# Designing a nanobody against a probable Fe(2+)-trafficking protein

The target was a small bacterial protein from Pseudomonadota, annotated as a probable Fe(2+)-trafficking protein. The site addressed by the nanobody spanned helices and two loops.

Target sequence: MGRIVNCIKLKRELAGLDNIPYPGLLGERIFNNVSKEAWQEWINIQTRLINENRLNLADQKSREFLKNKMETFLFEDQNIEIDGYTPLSND

Starting nanobody: EVQLVESGGGLVQPGGSLTLSCAASGFTFSISDMAWYRQAPGKKRELVAYIFSYGLANYMDSVKGRFTISRDNAKNSVYLQMNSLRAEDTAVYYCAKAVDDDDDVDPGQEWYWGQGTLVTVSS

Structure prediction before any mutation:
């Protein structure tokens, strides 16, 4: 049995990651608060985001887009919409 | 100090294969995203393949199915397996490390670069 975290995304005690998965303070926050299960779910979503948005990872804006989606998914208790979600309602 | 040393370039015939290697040091390799770029004469440097620290890979369209990026965190190394090489793949290939939020770099710097290794695809 590896380490256990109180997973902020899944709201249960679950197996944590074996290593810090991301640089900096965000990486430490993920390591301490996000389970293997939630992290794997993010990786699957990230793959779909890259493909559906045709992201060019050479572009810093694309990498920032992915970082922002990761933070929202892991820490803001929201599902990432695939294929056409828009937050606007006025047009 | 971030250091990236590429090797494995050379002359190869169309349809041939090469494996490029990049030895990395001076940073925590296991949490860093890495990439291969290339630059043909008179062209801009372009992303060829990107690999996340956790192993997910992404490729430019023209190399999908022919090139494979991989990493070995125990050896602090990243690799590019190039198959079915074409004349348009001729370029200097650069290993690159993505700048992260904790790096103290000049404004606008997005990558650290190696010195490059030349790949020539010619009959």
């Amino acid at each position: 049995m590896g380490r256990i975290v109180n997973c902020i995304k899944l709201k249960r005690e679950l197996a944590g990651l074996d290593n810090i998965p991301y640089p900096g303070l965000l990486g430490e926050r993920i390591f301490n608060n996000v389970s293997k299960e939630a992290w794997q779910e993010w990786i699957n979503i990230q793959t779909r985001l890259i493909n559906e948005n045709r992201l060019n990872l050479a572009d810093q804006k694309s990498r920032e887009f992915l970082k922002n989606k990761m933070e929202t998914f892991l820490f803001e208790d929201q599902n990432i919409e695939i294929d056409g979600y828009t937050p606007l309602s006025n047009d | 100090e971030v250091q990236l040393v590429e090797s494995g370039g050379g002359l190869v015939q169309p349809g041939g294969s090469l494996t490029l290697s990049c030895a990395a040091s001076g940073f925590t390799f296991s949490i860093s995203d890495m990439a291969w770029y290339r630059q043909a004469p008179g062209k801009k440097r372009e992303l060829v393949a990107y690999i996340f620290s956790y192993g997910l890979a992404n490729y430019m369209d023209s190399v999908k199915g022919r090139f494979t990026i991989s990493r070995d965190n125990a050896k602090n190394s990243v690799y590019l397996q190039m198959n079915s090489l074409r004349a348009e793949d001729t370029a200097v290939y650069y290993c690159a490390k993505a700048v992260d939020d904790d790096d103290d770099v000049d404004p606008g710097q997005e990558w650290y670069w190696g010195q490059g290794t030349l790949v020539t695809v010619s009959s």

All effects on binding described here, and the structures behind them, were predicted by a model rather than measured in a lab. Numbering runs sequentially along each chain, not by an antibody scheme.

At the start, the binder's CDR2 loop lay against a largely hydrophobic target surface that included W39, I43, I50 and L57. CDR1 touched target I20 and P23, the framework met target L57 and A58, and the acidic CDR3 reached target R63 and K67.

## Round 1: Positions 50 and 52

Two CDR2 aromatics changed, Y to K at position 50 and F to L at position 52. The tyrosine had rested against target L57 and R63, the phenylalanine against target Q46, I50 and L57.

The variant ranked far worse than the start and could not be placed confidently on the target. Losing both rings, while adding positive charge near an arginine, probably undermined the fit.

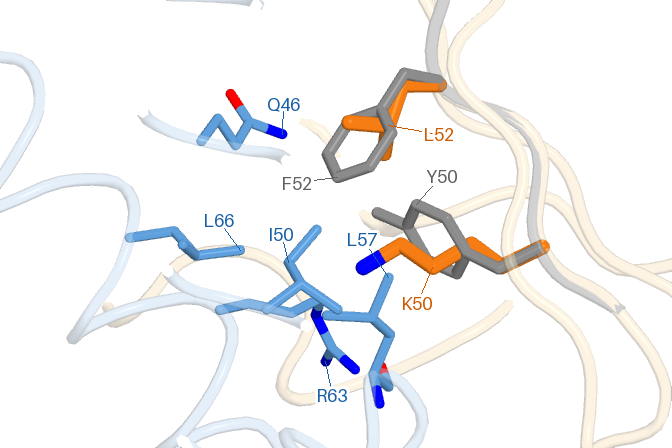
Y to K at 50 and F to L at 52, overlaid on the earlier pose, with old side chains gray, new ones orange, and target residues including I50, L57 and R63 blue. Throughout, dashed lines are the polar contacts of just the one model drawn; some don't hold up in repeat predictions, and the text doesn't count them.

## Round 2: Position 102

In CDR3, D to G at position 102 removed a side chain that only grazed target G24 and L25.

The ranking hardly moved, so the starting design stayed. Glycine made no lasting contact, and the aspartate had apparently contributed little.

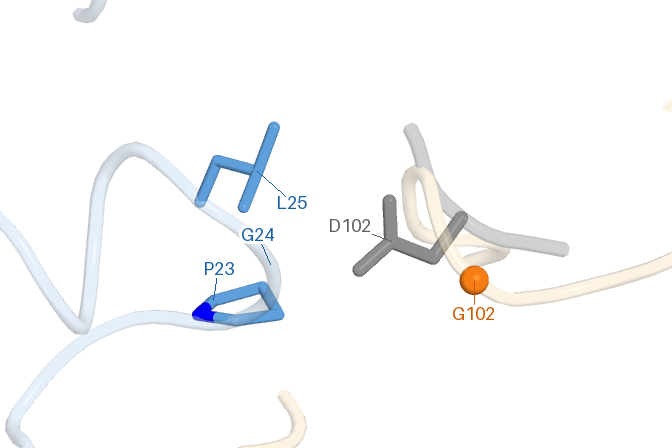
D to G at 102, beside target P23, G24 and L25.

## Round 3: Positions 56, 58 and 111

This round combined L to S at position 56, N to L at position 58 and W to V at position 111. The asparagine had leaned on target L57. The old leucine had brushed target Q46 and T47, and the tryptophan target L57, A58 and R63.

Together the mutations were expected to hurt, and were dropped. No reliable pose emerged. Trimming two bulky residues may have removed support around the interface.

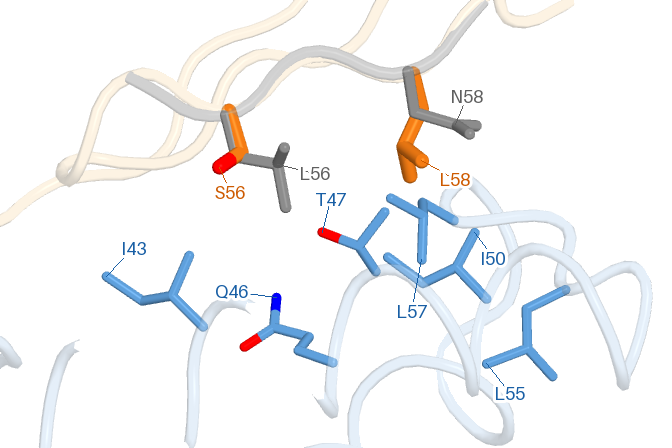
L to S at 56 and N to L at 58, overlaid on the earlier pose near target Q46, T47 and L57.

## Round 4: Positions 31 and 110

Two side chains each lost a carbon: I to V at position 31 in CDR1, and E to D at position 110 in CDR3. The isoleucine had touched target I20 and P23, while the glutamate had met target Q60 and formed a salt bridge with R63.

The pair ranked better and became the best design so far. Valine kept both contacts and added target Y22. Aspartate stayed against target Q60, with a backbone hydrogen bond to R63 replacing the salt bridge. Shorter side chains may have allowed a closer fit, though neither mutation was tested alone.

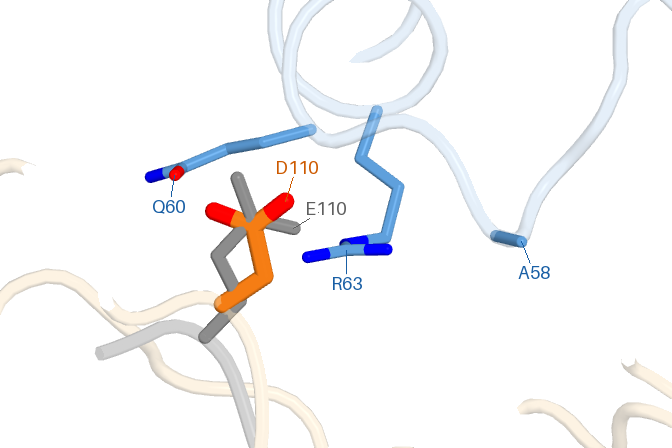
E to D at 110, with target A58, Q60 and R63.

## Round 5: Positions 31 and 52

Next came V to T at position 31 and F to W at position 52. The valine had contacted target I20, Y22 and P23, and the phenylalanine target Q46, I50, L57 and L66.

This was expected to be a far weaker binder than the round 4 design. Threonine held only target I20, and tryptophan lost target I50. Thinner hydrophobic contact in both places was the likely cause.

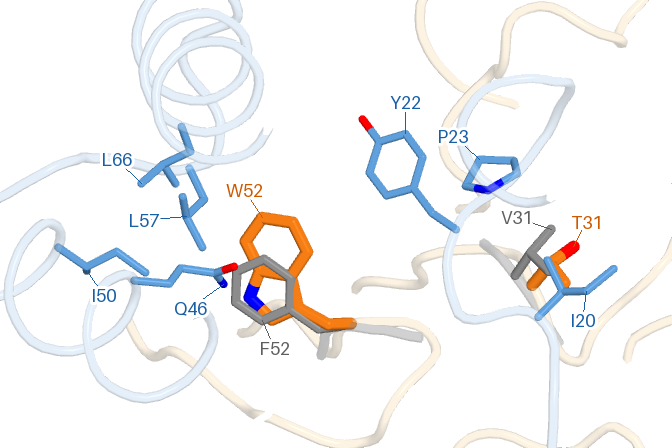
V to T at 31 and F to W at 52, with target I20, Y22, P23, I50 and L57.

## Round 6: Positions 50 and 54

The mutations were Y to R at position 50 and Y to K at position 54. Binder Y50 had lain against target L57 and R63. Binder Y54 had covered target W39 and I43 and hydrogen-bonded to Q46.

The result ranked far worse, with no dependable pose. Flexible, positively charged side chains were probably poor substitutes for rings on this surface.

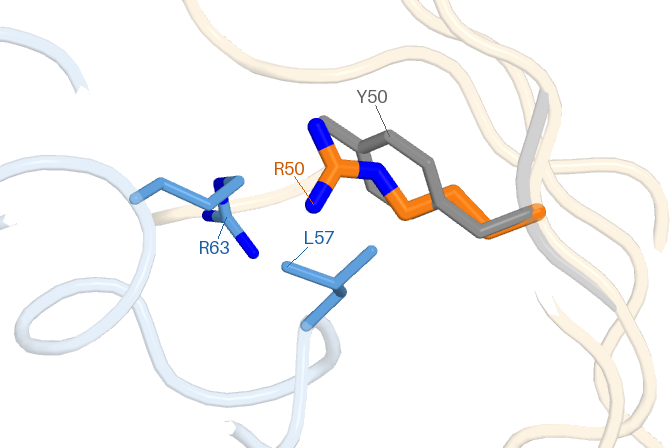
Y to R at 50, overlaid on the earlier pose beside target L57 and R63.

## Round 7: Positions 54, 58 and 101

Y to L at position 54 came with N to M at position 58 and D to A at position 101. The tyrosine had engaged target W39, I43 and Q46, the asparagine target L57, and the aspartate target K67 through a salt bridge.

These changes were expected to hurt badly, and the binder's placement became uncertain. Leucine cannot supply tyrosine's hydrogen bond, nor alanine a salt bridge, but the cost could not be assigned to one mutation.

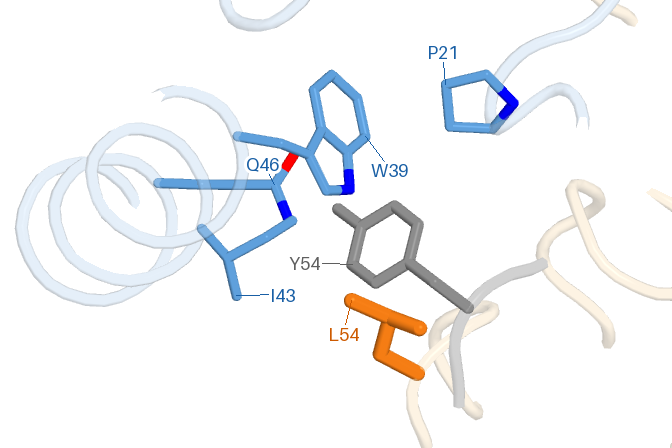
Y to L at 54, among target P21, W39, I43 and Q46.

## Round 8: Positions 53 and 102

S to M at position 53 and D to E at position 102 altered residues that, in the best design so far, hydrogen-bonded to the target backbone at P21 and G24, respectively.

The variant ranked far worse. Methionine lay along target P21, Y22 and P23, and glutamate against target P23 and G24, but both hydrogen bonds were gone. Added bulk apparently could not replace short polar links to this loop.

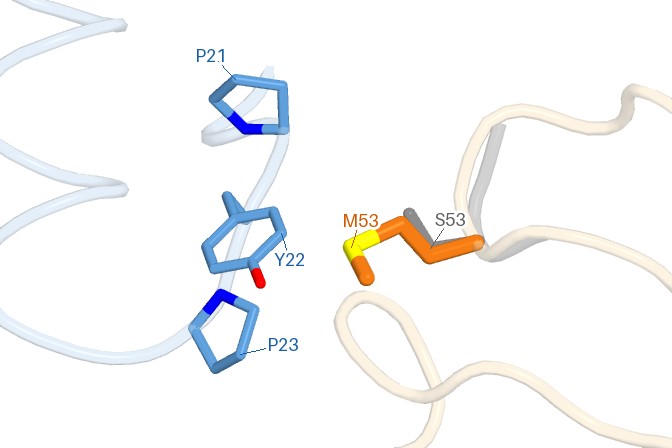
S to M at 53, beside target P21, Y22 and P23.

## Round 9: Positions 50, 54 and 101

This round tried Y to W at position 50, Y to T at position 54 and D to E at position 101. Binder Y50 had touched target L57 and R63, binder Y54 target W39, I43 and Q46, and the aspartate target K67.

A far weaker binder was predicted, without a trustworthy pose. Threonine may have been too small to cover the hydrophobic patch, or tryptophan too large for its space.

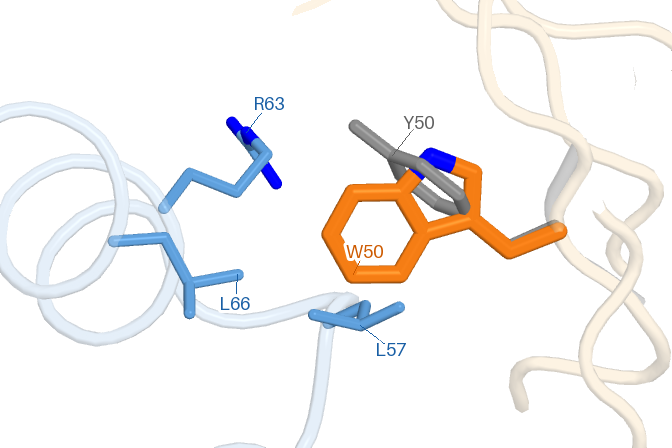
Y to W at 50, overlaid on the earlier pose near target L57, R63 and L66.

## Round 10: Position 52

F to Y at position 52 added a hydroxyl to the ring that sat among target Q46, I50, L57 and L66.

That alone ranked far worse and left the pose unresolved. A plausible reason is the cost of burying a polar group without a suitable hydrogen-bond partner.

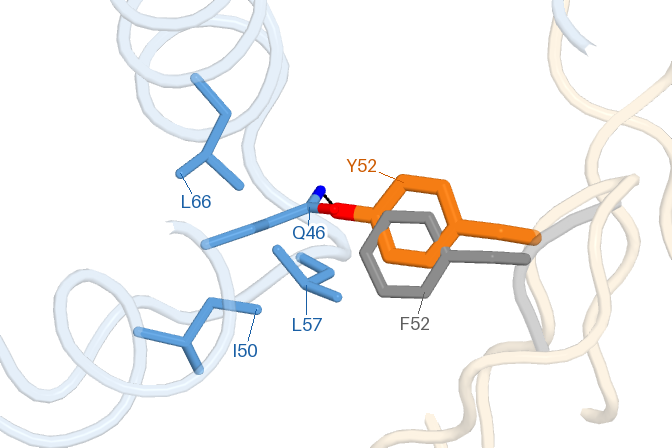
F to Y at 52, with target Q46, I50, L57 and L66.

## Round 11: Position 52

F to W at position 52 was now tried alone, enlarging the ring that met target Q46, I50, L57 and L66.

It ranked worse, and the round 4 design remained in place. Tryptophan again lost target I50 while keeping the rest, suggesting an awkward fit. The milder drop than in round 5 implied that threonine at binder position 31 had added to that loss.

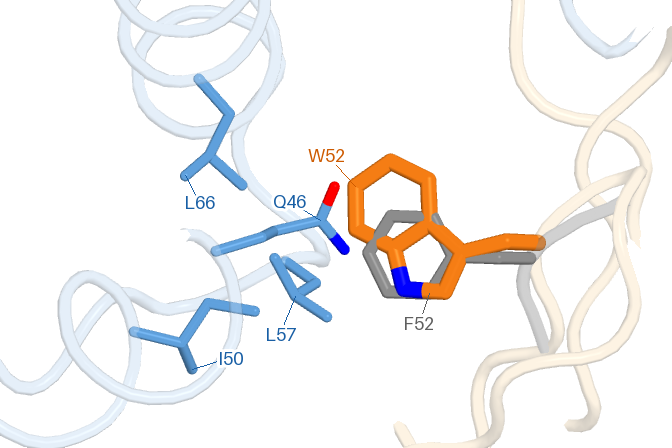
F to W at 52, among target Q46, I50, L57 and L66.

## Round 12: Positions 58, 98 and 109

N to F at position 58 was joined by two CDR3 mutations, A to L at position 98 and Q to E at position 109. The asparagine had rested on target L57, while the alanine and glutamine had only skimmed target R63 and Q60, respectively.

Expected to be a stronger binder, this became the best design so far. Phenylalanine reached target T47, I50 and L57, leucine settled against target R63, and glutamate found no steady partner. Elsewhere, binder V31, Y50 and D102 lost their respective links to target Y22, R63 and G24. The new hydrophobic packing probably outweighed those losses, though individual contributions were not separated.

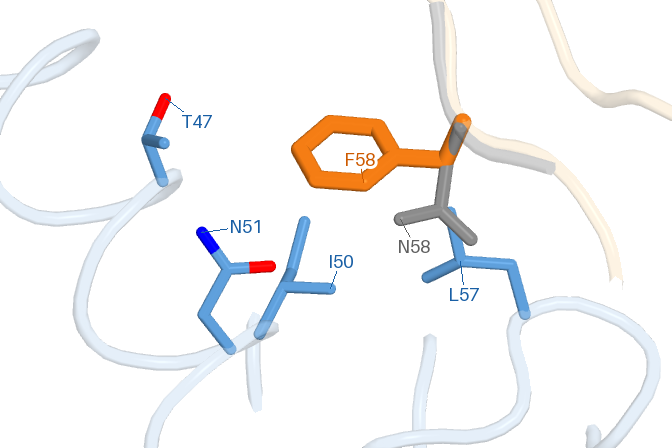
N to F at 58, with target T47, I50, N51 and L57.

## Round 13: Position 52

F to W at position 52 returned on the updated design, where the phenylalanine touched target Q46, I50 and L57.

This time it ranked better and was carried forward. Tryptophan kept all those contacts, including I50. Binder M60 gained target N56, while binder F58 let go of target T47. The round 12 mutations had evidently changed what suited this position, perhaps because nearby F58 helped seat the larger ring.

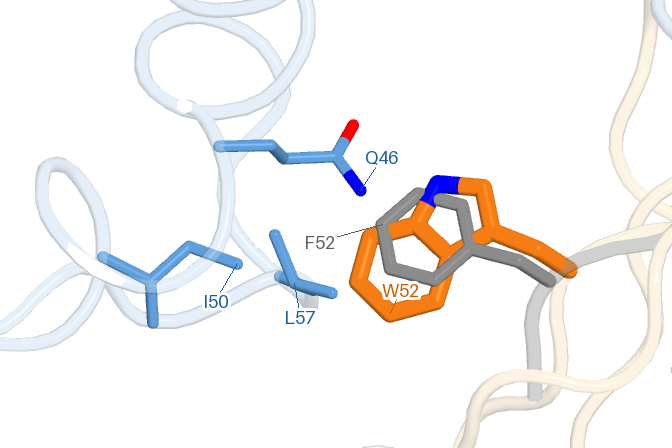
F to W at 52, beside target Q46, I50 and L57.

## Round 14: Position 98

L to D at position 98 put an acid where leucine had lain against target R63.

The mutation was expected to hurt greatly. Yet aspartate formed a salt bridge with that arginine, which binder Y50 and W111 also now touched, while binder M60 lost target N56. These contacts did not readily explain the drop. Stripping water from a partly buried charge may have cost more than the bridge returned.

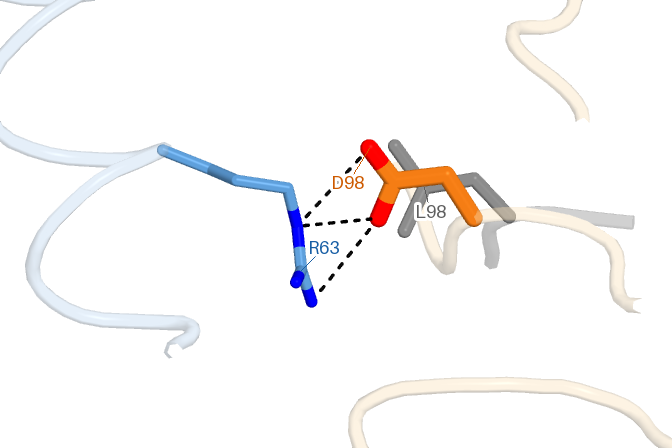
L to D at 98, next to target R63.

## Round 15: Positions 53, 54 and 56

CDR2 received S to R at position 53, Y to F at position 54 and L to D at position 56. The serine had hydrogen-bonded to the backbone of target P21, and the tyrosine to target Q46 while covering W39 and I43. The leucine had lightly touched target I43, Q46 and T47.

The combination ranked far worse and gave no convincing pose. Removing both hydroxyls and introducing two charges probably suited this surface poorly.

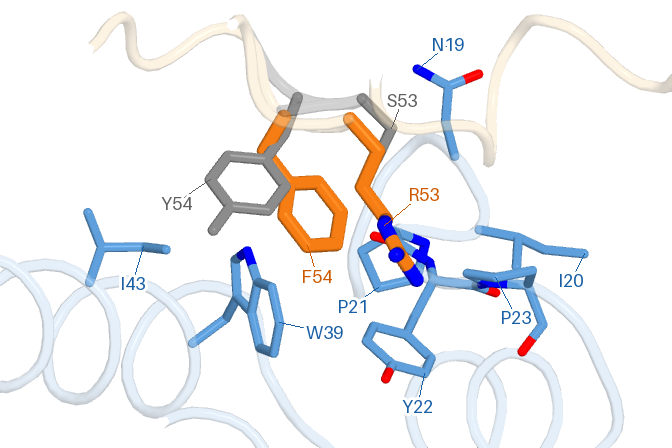
S to R at 53 and Y to F at 54, overlaid on the earlier pose near target P21, W39 and I43.

## Round 16: Position 101

D to Y at position 101 replaced the salt-bridge partner of target K67.

The variant ranked about level with the best design so far and was not adopted. Tyrosine made only glancing contact with the lysine, suggesting that the bridge was dispensable.

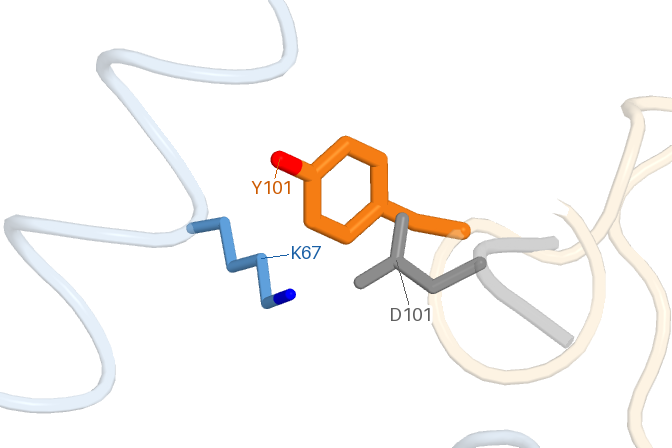
D to Y at 101, beside target K67.

## Round 17: Position 110

D to T at position 110 removed an acid that by now lay against target Q60 and R63 and formed a salt bridge with the latter.

This was expected to be a weaker binder. Threonine scarcely reached target R63, although binder Y50 regained contact with it. Losing the charge pair and its surrounding packing was the likely reason.

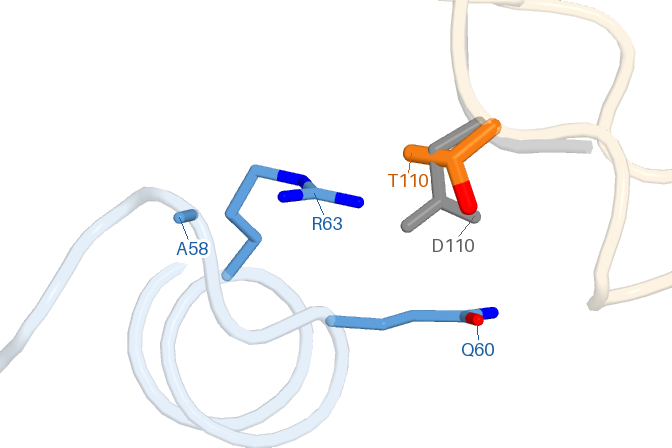
D to T at 110, with target A58, Q60 and R63.

## The final design

The round 13 design was the best overall and ranked far better than the start, with a confidently predicted interface. Its new residues were V31, W52, F58, L98, E109 and D110.

Final sequence: EVQLVESGGGLVQPGGSLTLSCAASGFTFSVSDMAWYRQAPGKKRELVAYIWSYGLAFYMDSVKGRFTISRDNAKNSVYLQMNSLRAEDTAVYYCAKLVDDDDDVDPGEDWYWGQGTLVTVSS

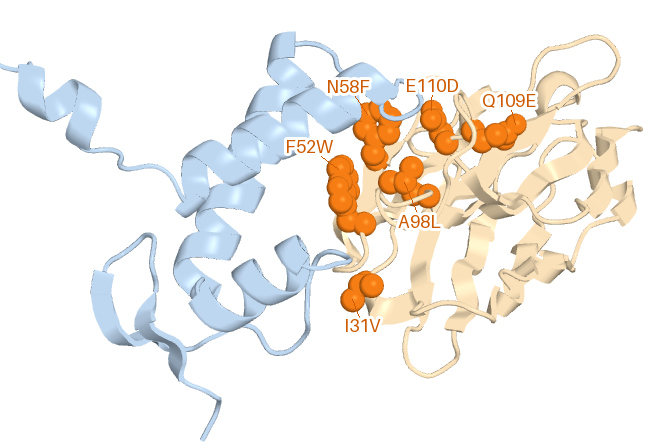
The final complex, with the target pale blue, the binder pale orange and side chains that differ from the start as orange spheres.

## What this target wants from a binder

The predictions favored an aromatic CDR2: binder Y50, W52 and F58 around target I50 and L57, and binder Y54 on target W39 and I43 with a hydrogen bond to Q46. At position 52, tryptophan beat phenylalanine only once binder F58, L98 and E109 were present.

Along the target loop from I20 to P23, they favored compact binder residues, a nonpolar V31 and a hydrogen-bonding S53. Around target R63, they preferred leucine at binder position 98 and an acid at 110. Binder positions 101 and 102 each tolerated losing their charge.

The predictions argued against tyrosine at binder position 52, threonine at 31 and aspartate at 98, despite its salt bridge. Every variant replacing binder Y50, S53 or Y54 also ranked far worse, so keeping them looked safest, although none was changed alone.